# A nanobody against a DUF2634 domain-containing protein

The starting design is a 122-residue nanobody that sits across helices and a strand of a DUF2634 domain-containing protein from Eubacteriales. Every structure and every effect on binding described here is computed, not measured.

Target sequence: MQDIKFDFNNSIIIKNNDVIKIEDNEQILQNIKIEMLTNEGDVFYDLEFGYSLYDFLHREINEMLIHEIRHRIITKLSRRPYVDSSSINIQSKQKTDKLIFNVRFYINEYFSEITLLLDRVKVEVI

Starting nanobody: QVQLQESGGGLVQAGGSLRLSCAVSGSSFSIADMGWYRQAPGKQREFVASILRSGGALYRDSVKGRFTISRDNAKNTVYLQMNSLKPEDTAVYYCNAAFYTGGDWSDAKVYWGQGTQVTVSS

Computed backbone of the complex, before any changes:
Amino acid sequence: MQDIKFDFNNSIIIKNNDVIKIEDNEQILQNIKIEMLTNEGDVFYDLEFGYSLYDFLHREINEMLIHEIRHRIITKLSRRPYVDSSSINIQSKQKTDKLIFNVRFYINEYFSEITLLLDRVKVEVI
Amino acid sequence: QVQLQESGGGLVQAGGSLRLSCAVSGSSFSIADMGWYRQAPGKQREFVASILRSGGALYRDSVKGRFTISRDNAKNTVYLQMNSLKPEDTAVYYCNAAFYTGGDWSDAKVYWGQGTQVTVSS
């Protein structure tokens, strides 16, 4: 049986104790999107993996909530060594009971953009 | 062109105090949310404290009660007062800024300073 492990924070795949570098920035971007949809503690080999964004869904939308979510995004992205922390740009917009975050950054030299939508019941990542 | 300049770092004994400053130029400070992050060698960058343009503050749990973030809009400067410093507080401290521009979308590009070294000796 193969023993396959993912280090989502470093974009490394470990297979049978071998380190495999991720060569496709699209796979890195998908891994980031998966982390945005994950709660901390749900991944047994990396208990800090996940943005825990579902914790925010019942909160009243105000300046402090938007501020907290922005810093959560910056913190989690900045943990990834291949993400250029100085390139992180986040736009936010409130529409009724929905928050929309456009998250822009570079993975190495490649521009990436993620749209994050939060409402009272769900988190969506596009 | 927005620029952030940190200052106030240095060497201090455990239990001592330092006050970090971050001066902002090239945009209106009054519309900025400001934050402090830190990074020790070989470790990931971590959140320390932030302050809204309206004055509300958020802190990492391990620094609550020891660190205080404040802002002086007249001087376009954010401060981090660090008291009761511990060796584990040793890191390069980075200031960041997010400018809220209004309109249909708030555009909050994150700007970073160059960092200032804080070293806490035993």
């Amino acid at each position: 049986m193969q023993d396959i492990k993912f280090d989502f924070n470093n974009s490394i795949i470990i297979k049978n104790n071998d380190v495999i570098k991720i060569e496709d920035n699209e796979q890195i971007l998908q891994n980031i999107k998966i982390e945005m949809l994950t709660n901390e503690g749900d991944v047994f080999y990396d208990l800090e993996f996940g943005y825990s964004l579902y914790d925010f869904l019942h909160r009243e939308i105000n300046e402090m909530l938007i501020h907290e979510i922005r810093h959560r995004i910056i913190t989690k992205l900045s943990r990834r060594p291949y993400v250029d922390s100085s390139s992180i740009n986040i736009q936010s917009k409130q529409k009724t009971d929905k928050l929309i975050f456009n998250v822009r950054f570079y993975i190495n030299e490649y521009f990436s953009e993620i749209t994050l939508l939060l409402d009272r019941v769900k988190v969506e990542v596009i | 062109q927005v620029q952030l300049q940190e200052s106030g770092g240095g060497l201090v004994q455990a239990g001592g105090s330092l006050r970090l400053s971050c001066a902002v130029s090239g945009s209106s400070f009054s519309i900025a949310d400001m934050g402090w992050y830190r990074q020790a060698p070989g470790k990931q960058r971590e959140f320390v404290a932030s302050i809204l343009r309206s004055g509300g503050a958020l802190y990492r749990d391990s620094v609550k009660g020891r660190f205080t973030i404040s802002r002086d809009n007249a001087k376009n400067t954010v401060y981090l007062q660090m008291n009761s410093l511990k060796p584990e507080d040793t890191a390069v401290y980075y200031c960041n800024a997010a400018f809220y521009t209004g309109g249909d979308w708030s555009d909050a590009k994150v700007y970073w300073g160059q960092g200032t070294q804080v070293t806490v000796s035993s």

Numbering is sequential along each chain and follows no antibody scheme. The binder's CDR1 and CDR2 face the target helix bearing Glu63, His67 and Arg70, while framework residues Tyr37 and Phe47 meet target His71. In CDR3, Ser106, Ala108 and Val110 form backbone hydrogen bonds with target Ser92, Ile90 and Ile88, flanked by the binder's Trp105 and Trp112.

## The strand edge and the helix face

What does S106I do in CDR3? It is predicted to be helpful and is carried forward. The serine's side-chain hydrogen bond to target Ser92 disappears, but the backbone bond remains. Isoleucine favors an extended backbone, which may suit this strand pairing.

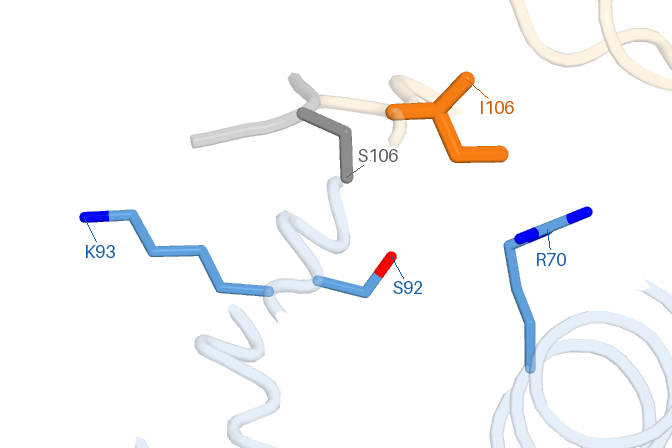
S106I is shown with the old side chain in gray, the new one in orange, and target Arg70, Ser92 and Lys93 in blue. Each close-up shows one of several predicted models, with close polar atoms joined by dashes; the text goes by what most predictions agree on, which may be fewer bonds.

How does S54M+N96W, in CDR2 and CDR3, fare? It brings a large predicted loss and is dropped. Binder position 54 only grazes target Glu63 before and after. Asn96 hardly reaches target His71, whereas Trp96 rests against Ile74. The bulky ring may crowd the interface, but neither mutation is tested alone.

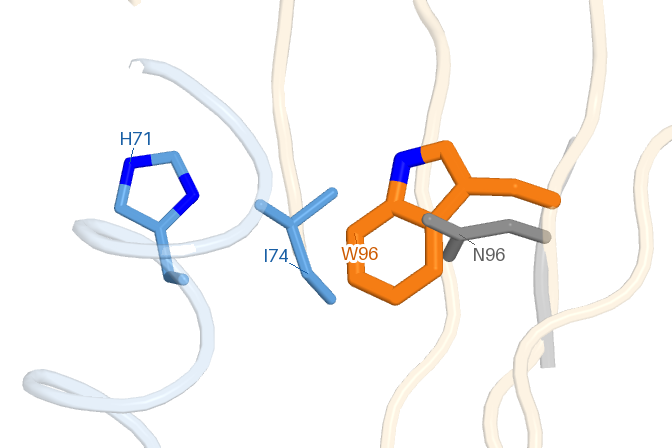
N96W is shown with target His71 and Ile74.

What follows from D33E+D107A, in CDR1 and CDR3? This mutant is less likely to bind, by the model, and is set aside. Like Asp33, Glu33 hydrogen-bonds to target His67 and His71 and forms a salt bridge with Arg70. Ala107 gives up most of the aspartate's contact with target Gln91. Either the longer acid or the reduced strand contact could be responsible.

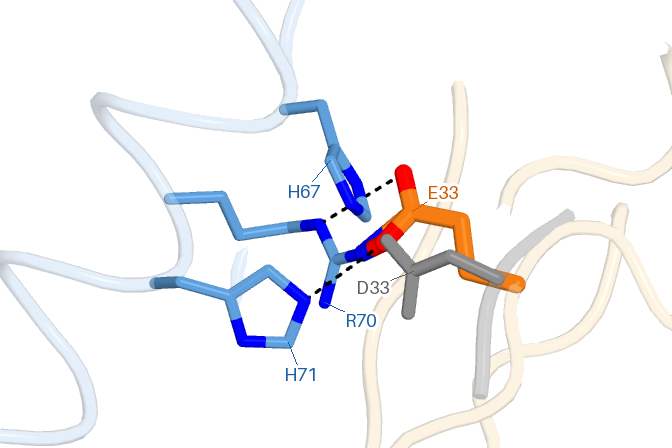
D33E is shown with target His67, Arg70 and His71.

And D33Y+K109Q? The pair is predicted to be very harmful and is not kept. Tyr33 lies against target His67 and Arg70 without the aspartate's hydrogen bonds or salt bridge, and Gln109 in CDR3 scarcely meets target Asn89, where lysine rested. Elsewhere, binder Gln44 loses its bond to target Arg79, and binder Val110 loses contact with Ile74 and its backbone bond to Ile88, suggesting a wider shift.

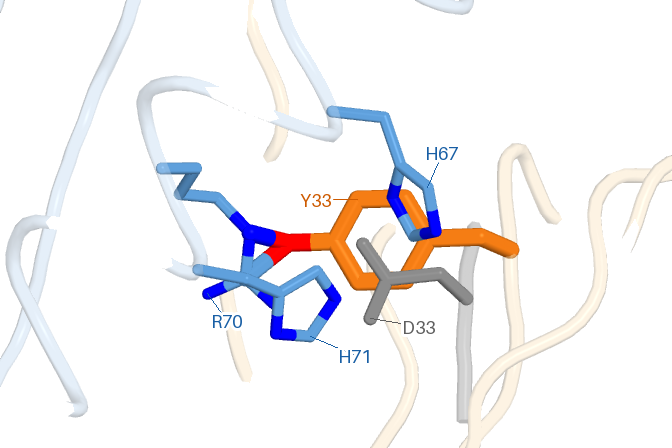
D33Y is shown with target His67, Arg70 and His71.

Does G56E+Y100P change the picture? It gives a predicted loss, so the best design so far stands. Glu56 in CDR2 makes fuller contact with target Met64, but Pro100 in CDR3 lacks the tyrosine's hydrogen bond to target Glu63. Binder Ala108 gains contact with target Ile90, while Val110 loses its backbone bond to Ile88. Proline may distort the loop, or an acid may be a poor neighbor for methionine.

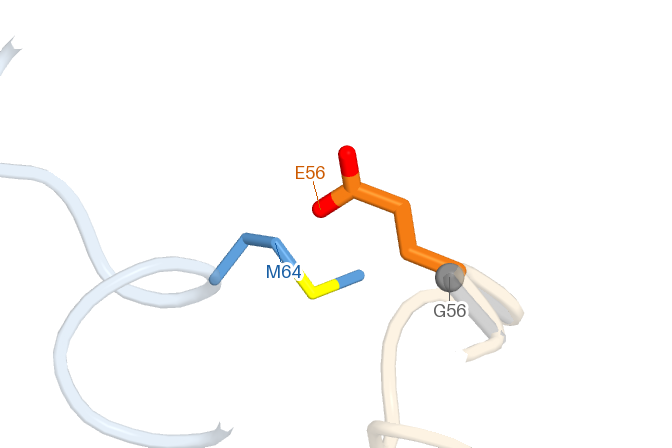
G56E is shown with target Met64.

## The loops around target Met64, Arg70 and Ile74

What happens with A98L+V107's neighbor position left unchanged, that is, A98L+D107V in CDR3? The result is a predicted gain, and both mutations are kept. Ala98 only brushes target Arg70, whereas Leu98 reaches hydrophobic Ile74; Val107 preserves the contact with target Gln91. Binder Tyr37 gains a hydrogen bond to target Thr75, and binder Tyr100 now bonds to and leans on Arg70, although binder Asp33 loses its salt bridge there. Nonpolar packing by the leucine is a plausible explanation, but it is not isolated.

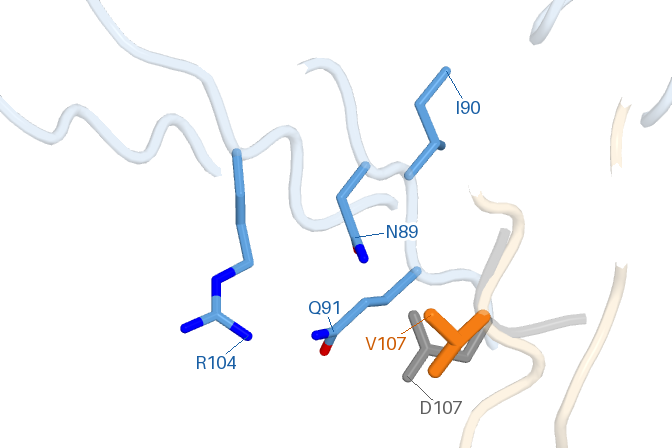
D107V is shown with target Asn89, Ile90, Gln91 and Arg104.

What does A108Q do on its own? It is predicted to be harmful, and alanine stays. Gln108 keeps the backbone bond to target Ile90 and adds packing and a hydrogen bond with Arg70. However, binder Tyr100 stops resting on that arginine, and binder Arg45 loses its backbone bond to target Arg79. Glutamine may compete with the tyrosine for space.

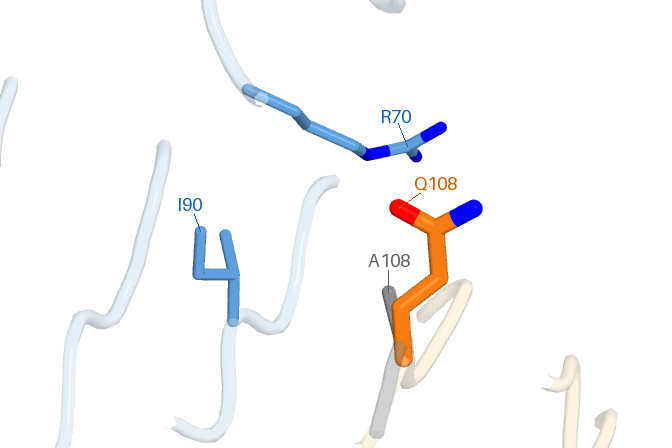
A108Q is shown with target Arg70 and Ile90.

How about A57L+G102R, in CDR2 and CDR3? The mutant is more likely to bind, by the model, and becomes the best design so far. Position 57 only skims target Met64 with either side chain, position 102 has no lasting target contact, and binder Asp33 loses its hydrogen bond to target His67. The contacts do not explain this result.

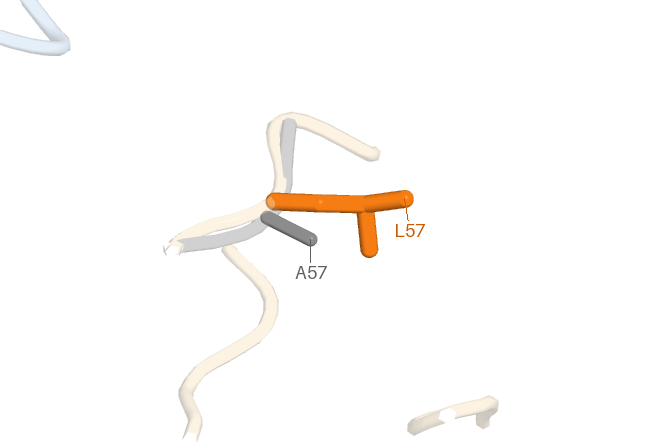
A57L is shown, with no target residue near enough to draw.

Where does D104E+A108Q lead? This CDR3 pair causes a large predicted loss and is discarded. Beforehand, Asp104 is at the fringe of target Lys93 and Ala108 pairs with Ile90. The mutant cannot be placed reliably on the target, so its contacts cannot be interpreted.

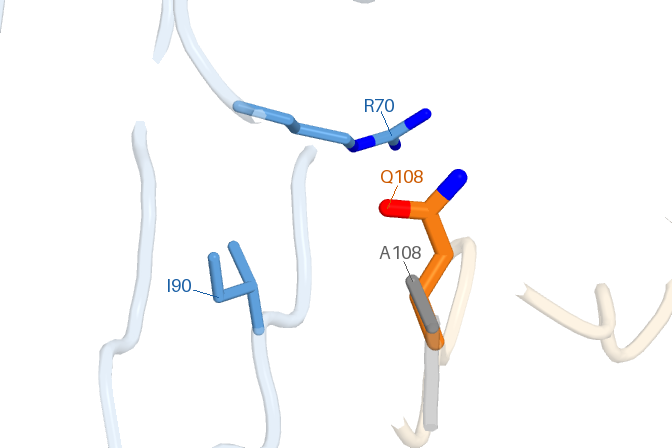
A108Q is shown with target Arg70 and Ile90.

What is the effect of A32S+A108Q? By the model, this mutant is much less likely to bind, and it is dropped. Position 32 in CDR1 makes no consistent target contact either way, while Gln108 again engages target Arg70. Binder Asp33 regains bonds to Arg70 and His71, but binder Tyr37 loses packing on His71 and a bond to its backbone, and binder Arg45 releases target Arg79. The framework losses may outweigh the new bonds.

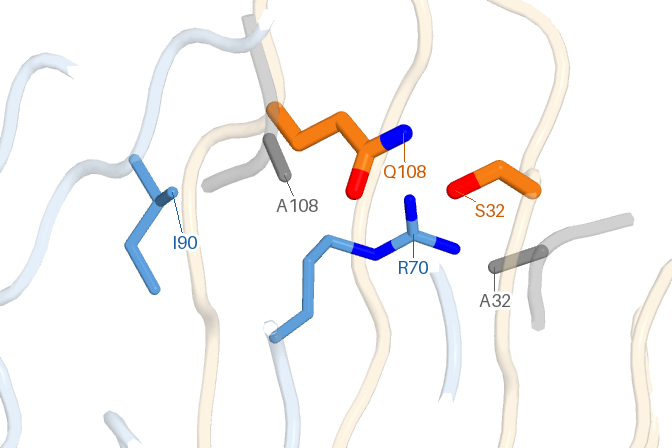
A32S+A108Q is shown with target Arg70 and Ile90.

How does Y100E+A108Q compare? It is a predicted loss, and neither mutation is retained. Tyr100 offers target Arg70 packing and a hydrogen bond, whereas Glu100 finds no stable partner despite its complementary charge. Gln108 contacts the arginine but apparently does not compensate.

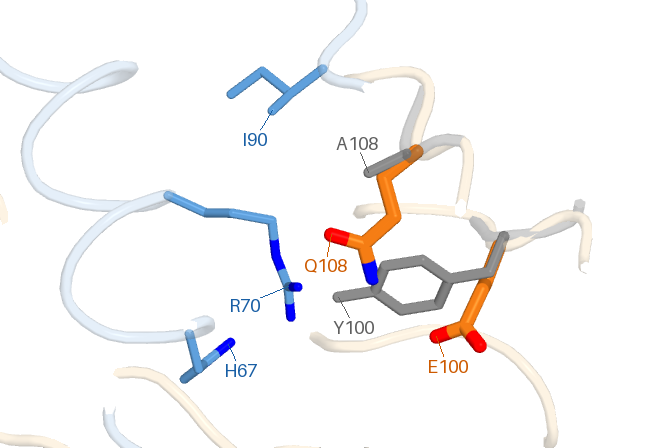
Y100E+A108Q is shown with target His67, Arg70 and Ile90.

## CDR2 and the CDR3 strand

What does L57A+V107D, which restores two starting residues, do? It is predicted to be harmless, with about the same outcome, and the best design so far is unchanged. Ala57 remains marginal to target Met64. Asp107 still lies against target Gln91 and adds a hydrogen bond to Asn89, as does the backbone of binder Ala108, while binder Ser54 loses its bond to target Glu63. Neither Leu57 nor Val107 appears essential.

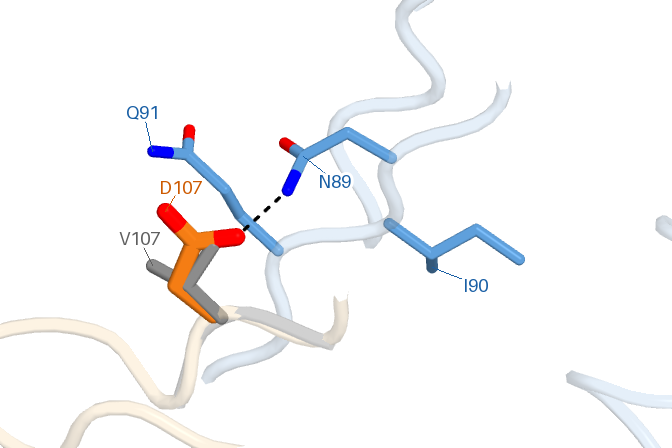
V107D is shown with target Asn89, Ile90 and Gln91.

And D104E+V107D? The mutant is about as likely to bind, by the model, and is not adopted. Glu104 reaches target Lys93 for a salt bridge that the shorter aspartate lacks, and the bonds to target Asn89 appear again. These polar contacts may only repay the cost of shedding water.

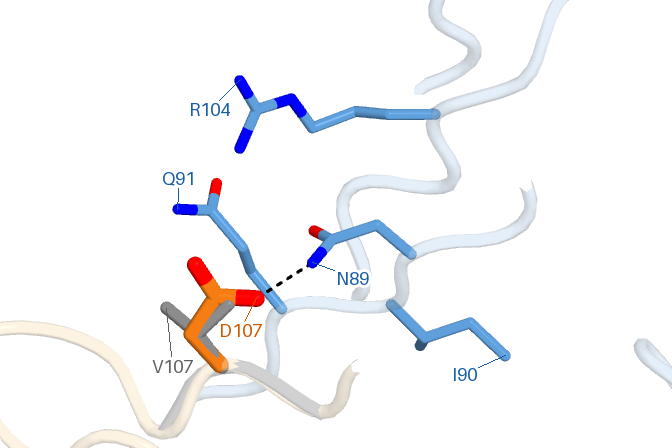
V107D is shown with target Asn89, Ile90, Gln91 and Arg104.

What comes of L58P in CDR2? It is predicted to be very harmful, so leucine stays. Leu58 nestles against target His67 and Glu68, while the mutant has no dependable modelled position. Proline offers less side chain and no backbone hydrogen-bond donor, so it may disrupt both the packing and the local fold.

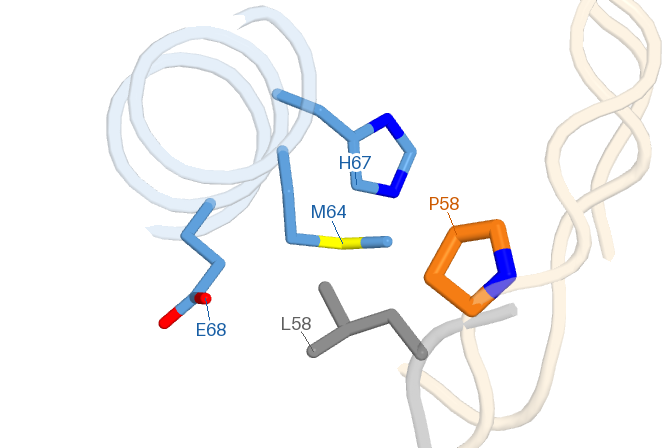
L58P is shown with target Met64, His67 and Glu68.

How does F99L+A108Q turn out? It produces a large predicted loss and is left behind. Neither Phe99 nor Leu99 holds a target contact, and Gln108 again meets target Arg70. Binder Tyr100 loses its packing on that arginine, and binder Trp105 pulls away from target Ile100 and Asn102. Phe99 may support the shape of CDR3, though its effect is not separated from the glutamine's.

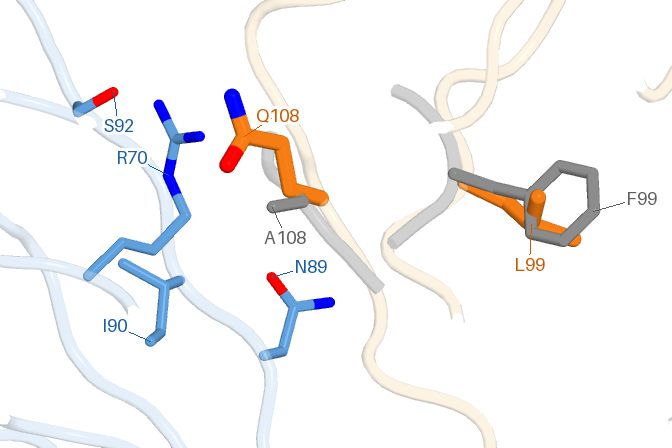
F99L+A108Q is shown with target Arg70, Asn89, Ile90 and Ser92.

## The whole interface

The best design overall carries S106I+A98L+D107V+A57L+G102R. By the model, it is far more likely to bind than the starting design, and its interface is predicted with confidence.

Final nanobody: QVQLQESGGGLVQAGGSLRLSCAVSGSSFSIADMGWYRQAPGKQREFVASILRSGGLLYRDSVKGRFTISRDNAKNTVYLQMNSLKPEDTAVYYCNALFYTRGDWIVAKVYWGQGTQVTVSS

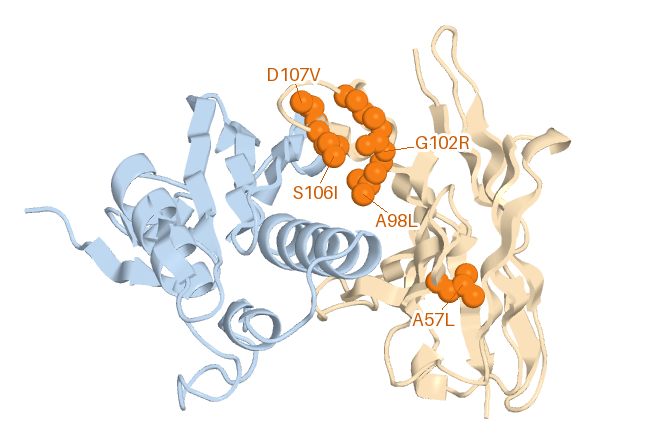
The final complex is shown with the target in pale blue, the binder in pale orange, and side chains that differ from the start as orange spheres.

The predictions favor a binder whose CDR3 backbone pairs with target Ser92, Ile90 and Ile88, using isoleucine at 106, a small alanine at 108 and valine at 110, with Trp105 covering target Ile100 and Asn102. On the helix, the favored design surrounds target Ile74 with nonpolar and aromatic side chains: Tyr37, Leu98, Val110 and Trp112. It also sets Tyr100 against target Arg70 and keeps Asp33 and Leu58 beside target His67. Binder positions 57, 104 and 107 appear more tolerant, accepting alanine or leucine, either acid, and valine or aspartate, respectively.

The predictions disfavor glutamine at binder position 108 and proline at 58. Replacing binder Asp33, Phe99 or Tyr100, or putting tryptophan at 96, also looks risky, although those mutations appear only in pairs. Added polar bonds do not reliably bring a predicted gain, particularly when existing packing is lost.